The target is a PilZ domain-containing protein from Gammaproteobacteria.

Target sequence: MNMKAVKPQFASPYLKVEATALEGSGTYALAGNHITPRGVCVNCNEEEITSLHGSSNFETQPKFPILLISLDLGFRSGEVVQLETQAQIQSIRRVSQQEFEVYMSFNDMVQDGYRHIARYIVDRDGDTE

Starting minibinder: MKLKELIDKYGYREITQNPDTDDYEVTINLDDDITIIYIKSPDGKVRLKKLSVNGEVVGQDDIVADNPEEFYDKIEELLKKILQ

A model of the two together, with the target as the first chain:
Amino acid sequence: MNMKAVKPQFASPYLKVEATALEGSGTYALAGNHITPRGVCVNCNEEEITSLHGSSNFETQPKFPILLISLDLGFRSGEVVQLETQAQIQSIRRVSQQEFEVYMSFNDMVQDGYRHIARYIVDRDGDTE
Amino acid sequence: MKLKELIDKYGYREITQNPDTDDYEVTINLDDDITIIYIKSPDGKVRLKKLSVNGEVVGQDDIVADNPEEFYDKIEELLKKILQ
Repeated sequence: MNMKAVKPQFASPYLKVEATALEGSGTYALAGNHITPRGVCVNCNEEEITSLHGSSNFETQPKFPILLISLDLGFRSGEVVQLETQAQIQSIRRVSQQEFEVYMSFNDMVQDGYRHIARYIVDRDGDTE
Repeated sequence: MKLKELIDKYGYREITQNPDTDDYEVTINLDDDITIIYIKSPDGKVRLKKLSVNGEVVGQDDIVADNPEEFYDKIEELLKKILQ
């Protein structure tokens, strides 16, 4: 008997984010842990940081890159909205020795994208305040 | 232990980049009680944004250095006086 299947109505809190470096060939499936109309925060390990940034040596102070990202916004209704946008890495925060959070701000998001993100945030909070 | 060695051991907590200047804003936590926030420019100059000890700001916008090693020396000197 599958004990987890008894409670299927609560979606995972993680947002699926696919990220591709504009000058690279790799695509990475990342877990978004927080989203606002301005940007998204994803969890990364050290390999993903190196691949997305293109360098792990911050002493040379390389520019943080712009990525192409795809967001899958899954609503409680079952509706799924997929948004594609460029996103500028703005900050990298170390959570533990091998775990990082990366904040990316959205560039050139289409007008309806912001509306969908705002709607998604309200849907996930379960509160219309 | 020297400040540089502590920074190498713990690493940064956060790096944020200003897209207009390419400056890095670097946050470092040393032990539970010391937070250093500094701005590093691409030319190597470093300035203190905020130094906190036990939740109290003990330095703010008052240290400038031509390179990171000079900056670390100045911060280490200030910390020795405060923790004395």

None of these binders was made or tested, so all structures and binding effects are predictions.

## Trial 1: E14I

The starting design served as the first template. Its E14, on the first strand, rested against target R93. The E14I variant's predicted affinity was far lower than the template's. No reliable binding pose emerged, which one altered contact hardly explained.

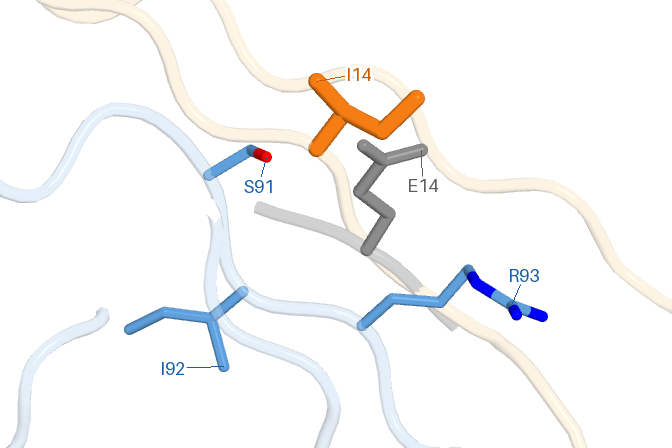
E14I near target S91, I92 and R93, with the old side chain gray, the new one orange and target residues blue. The close-ups each come from a single predicted structure, whose polar contacts are dashed; only those that persist from model to model count as bonds in the text.

## Trial 2: Y12W

Binder Y12, on the same strand, touched target F58 and I92, and its backbone hydrogen-bonded to target R94. With Y12W, predicted affinity fell. Tryptophan kept those contacts and added target R93 and F100, but binder D22, Y24 and K40 lost contacts with target Q61. The larger ring may have disturbed the fit elsewhere.

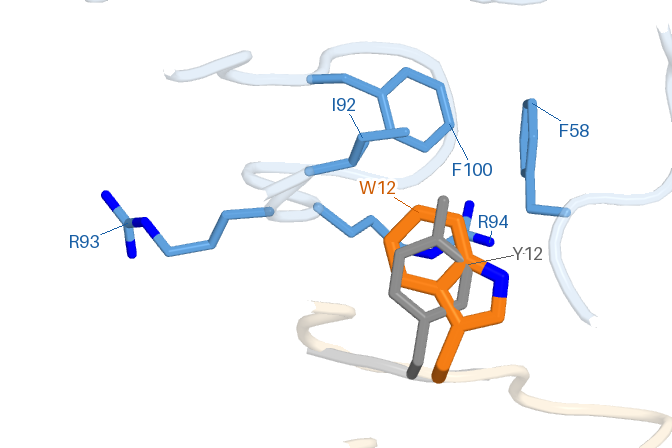
Y12W with target F58, I92, R93, R94 and F100.

## Trial 3: D8N

Binder D8, in the first helix, had no consistent contact with the target. The modelled complex bearing D8N was likely much looser than the template's. It had no dependable pose, and the contacts offered no explanation.

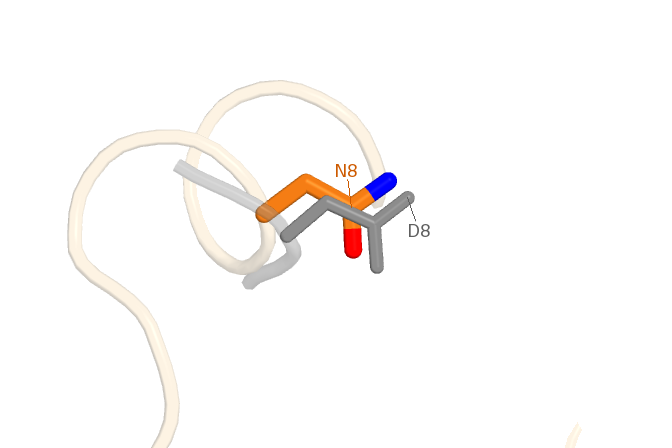
D8N overlaid on the template's pose, with no target residue close enough to draw.

## Trial 4: I15V+D22T+D23S

Binder I15 touched target F58 and F64 and paired backbones with target I92. On the second strand, D22 formed a salt bridge with target K63 and a backbone hydrogen bond to target Q61, which D23 grazed. Predicted affinity for I15V+D22T+D23S was far below the template's. No credible pose remained, and no single mutation could be blamed.

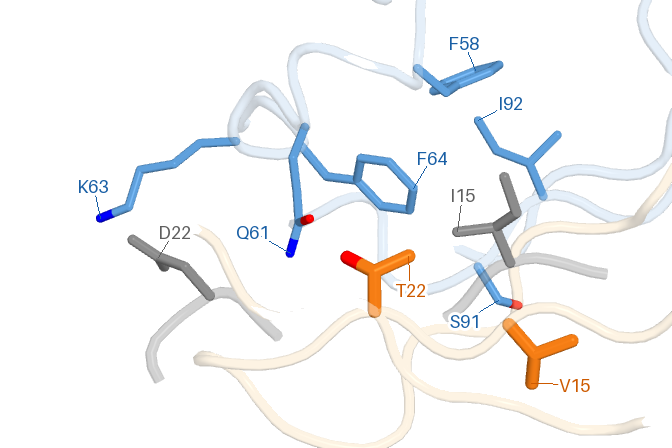
I15V and D22T overlaid on the template's pose, near target F58, Q61, K63, F64 and I92.

## Trial 5: Y12L+R13Y+Q17L

Binder Y12 lay against target F58 and I92, while R13 paired backbones with target R94. Q17 touched target K63 and F64 and hydrogen-bonded to the backbones of target F64 and Q90. With Y12L+R13Y+Q17L, predicted affinity rose, and this variant became the template.

The pose shifted, but both backbone pairings survived. L12 now met target S96, Y13 met target F58 and R94, and L17 met target F64, Q88 and Q90. Binder D8 and G11 gained backbone hydrogen bonds to target R94, while binder D22 lost its salt bridge. Better coverage of the two phenylalanines may have helped, though the credit belonged to the set.

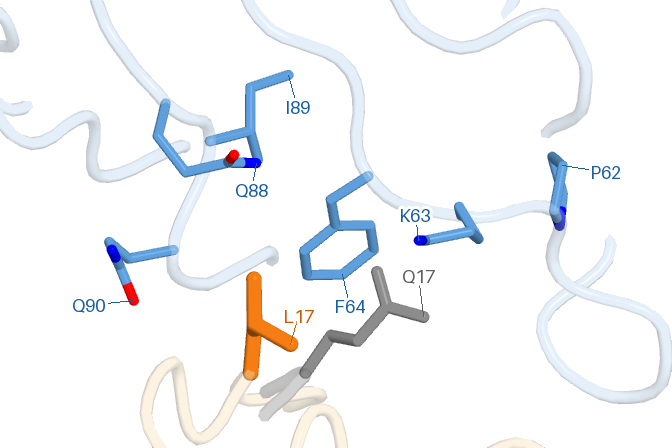
Q17L with target K63, F64, Q88 and Q90.

## Trial 6: K4V

Binder K4, in the first helix, lay against target E59 and formed a salt bridge with it. The modelled complex bearing K4V was likely tighter, and the mutation was carried forward. Valine kept the contact without the charge pairing. Exposed salt bridges often contribute little, and a compact side chain may have been cheaper to hold in place.

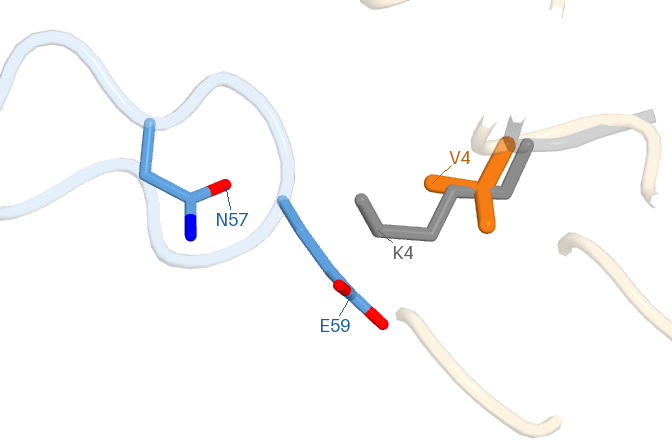
K4V beside target N57 and E59.

## Trial 7: K40N

Binder K40, on the third strand, hydrogen-bonded to the backbone of target Q61. The K40N variant's predicted affinity was higher, making it the new template. Asparagine nestled against target Q61 and P62. Binder Y24, G44 and P68 gained contacts along target T60 to P62, although binder I15 left target F58. The shorter side chain perhaps let this target loop settle closer.

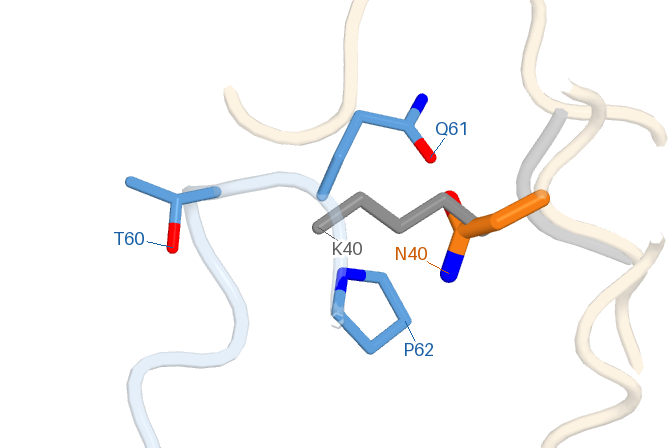
K40N with target T60, Q61 and P62.

## Trial 8: Y24L

Binder Y24, on the second strand, covered target P62, K63 and F64 and hydrogen-bonded to the backbone of the last. With Y24L, computed affinity fell. Leucine still reached target P62 and F64 but lost K63 and the hydrogen bond, suggesting that both tyrosine's broad ring and its hydroxyl were useful.

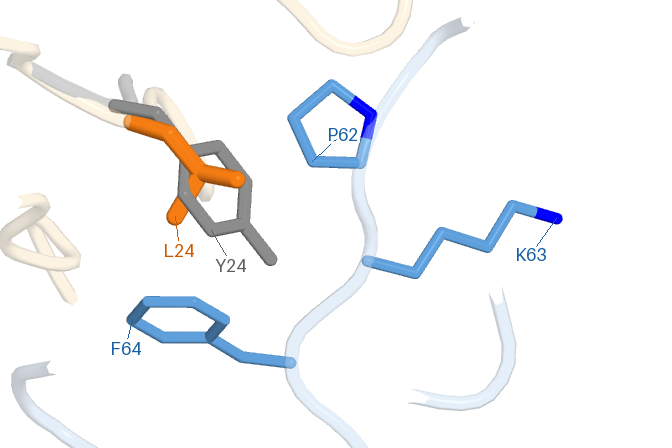
Y24L with target P62, K63 and F64.

## Trial 9: K2Q+D8L+P68E

Binder K2 brushed target E59, D8 made a backbone hydrogen bond to target R94, and P68, in the second helix, touched target E59, T60 and Q61. The complex bearing K2Q+D8L+P68E was predicted to be much looser.

Q2 made no lasting contact, L8 kept the backbone bond, and E68 traded target Q61 for a hydrogen bond to target T60. Binder V4 and I7 lost target E59 and F58, respectively. Placing a glutamate beside target E59 may have been costly, but that mutation was not tested alone.

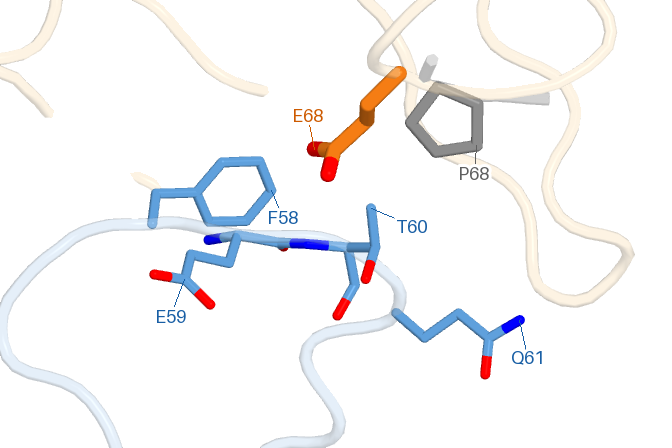
P68E with target F58, E59, T60 and Q61.

## Trial 10: G11M

Binder G11, in the loop before the first strand, made a backbone hydrogen bond to target R94. The G11M variant's predicted affinity was far lower. Methionine only grazed that arginine, and despite gains nearby, binder V4, I7 and L12 each lost a contact. The turn probably needed a backbone shape that glycine adopts most easily.

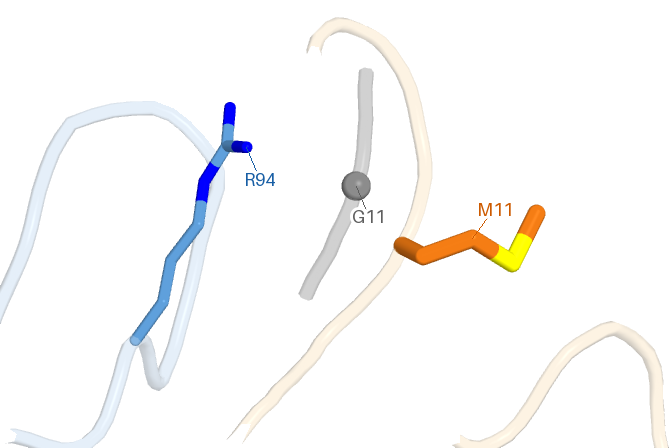
G11M beside target R94.

## Trial 11: E14T

Binder E14 still rested against target R93. With E14T, predicted affinity stayed about where it was, and the template was kept. Threonine preserved the contact, while binder T16 lost target S91. The negative charge thus seemed dispensable. Given the E14I result on the starting design, polarity may have mattered more.

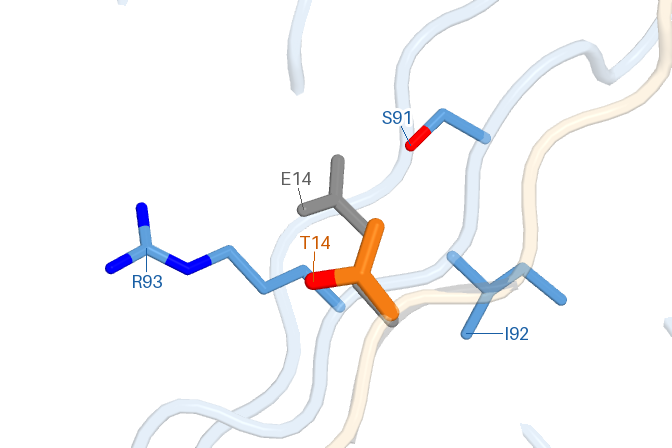
E14T with target S91, I92 and R93.

## Trial 12: I7V+E14I+I28M

Binder I7, in the first helix, touched target F58 and made a backbone hydrogen bond to target R94. E14 met target R93, and I28, on the second strand, skimmed target F58. The modelled complex bearing I7V+E14I+I28M was likely far looser.

V7 lost both its interactions and only brushed the target. I14 touched target S91 and R93, and M28 reached target E59. Uncovering target F58 at position 7 was one plausible cause, but E14I had also fared poorly alone.

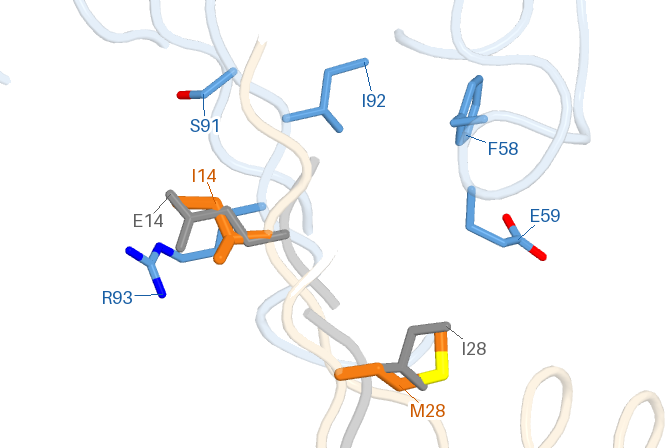
E14I and I28M with target F58, E59, S91 and R93.

## Trial 13: K9Y

Binder K9, in the first helix, hydrogen-bonded through its backbone to target R94 and Q97. The K9Y variant's predicted affinity was about the same, and the mutation was not adopted. Tyrosine kept both bonds, as expected for contacts that do not use the side chain.

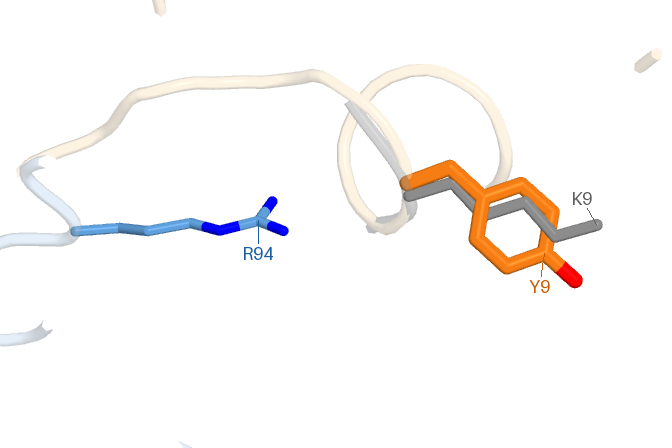
K9Y near target R94.

## Trial 14: L17E

Binder L17 lay against target F64, Q88 and Q90 and paired backbones with the last. With L17E, predicted affinity fell sharply. Glutamate kept the pairing and target F64 and gained a salt bridge to target K63. However, it stopped packing against both glutamines, and binder Y24 and N40 lost target P62. The salt bridge probably could not repay the cost of putting a charge against an aromatic ring.

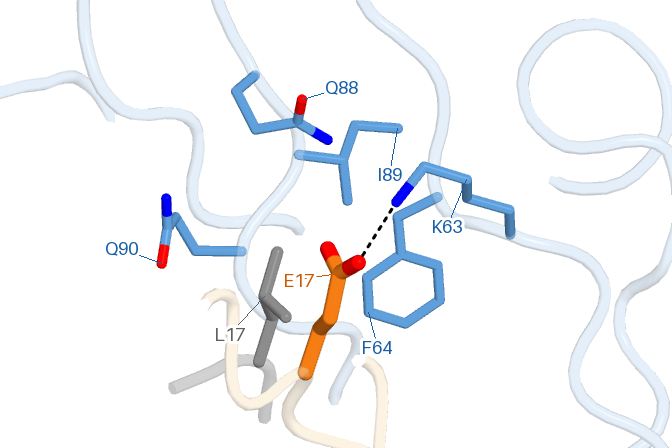
L17E with target K63, F64, Q88 and Q90.

## Trial 15: Y13M

Binder Y13 hydrogen-bonded to target S56, lay against target F58 and R94, and paired backbones with that arginine. The complex bearing Y13M was predicted to be much looser. Methionine retained only the contacts with target R94, the pose shifted, and binder V4, I7 and K9 lost contacts. The ring and hydroxyl had apparently anchored this end of the interface.

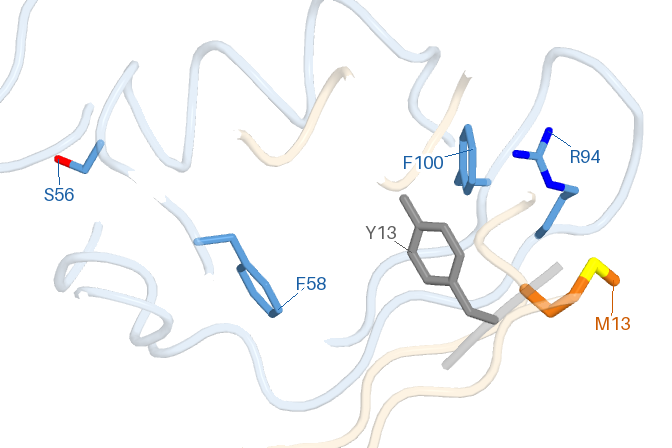
Y13M with target S56, F58, R94 and F100.

## Trial 16: I15Q

Binder I15 touched target F64 and paired backbones with target I92. The I15Q variant's predicted affinity was lower. Glutamine kept both interactions, and binder E69 even moved away from the like charge of target E59, so the contacts did not explain the decline. A polar amide may simply have suited this hydrophobic spot less well.

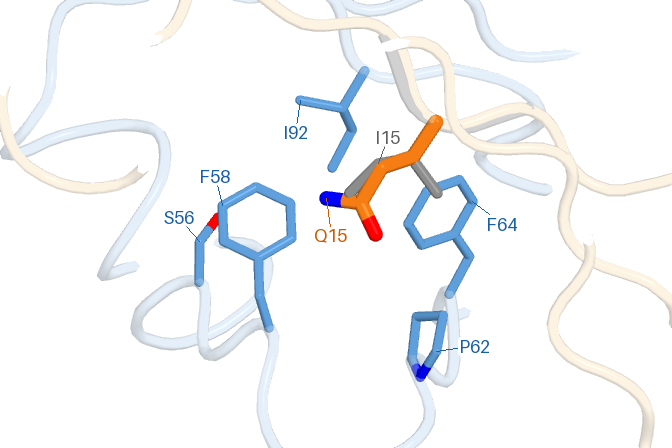
I15Q with target F58, P62, F64 and I92.

## What the target wants

The best design was the template from trial 7, carrying K4V+Y12L+R13Y+Q17L+K40N. Its interface was modelled with confidence, and its predicted binding was far better than the starting design's.

Final sequence: MKLVELIDKYGLYEITLNPDTDDYEVTINLDDDITIIYINSPDGKVRLKKLSVNGEVVGQDDIVADNPEEFYDKIEELLKKILQ

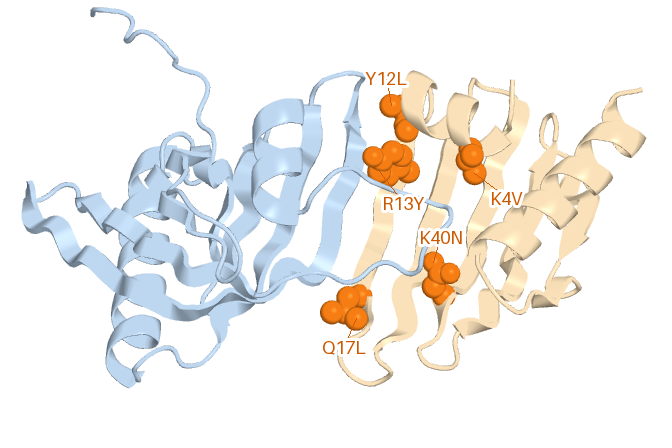
The final complex, with the target pale blue, the binder pale orange and the mutated side chains as orange spheres.

The predictions favored a binder strand whose positions 13, 15 and 17 paired backbones with target R94, I92 and Q90. On the binder, they favored tyrosine at 13 against target F58 and S56, hydrophobic residues at 15 and 17 against target F64, and tyrosine at 24 across target P62 to F64. Glycine at 11 appeared to support the backbone bonds to target R94, and compact valine at 4 and asparagine at 40 suited the target loop from E59 to P62. Position 9 accepted tyrosine, and position 14 accepted threonine.

The predictions disfavored replacing either anchoring tyrosine with a nonaromatic residue, adding bulk at 11, or trading hydrophobic packing at 15 or 17 for polarity or charge. On the starting design, they also disfavored asparagine at 8, tryptophan at 12 and isoleucine at 14. Salt bridges were a poor guide: predicted binding improved when the one at position 4 was removed and worsened when one was added at 17.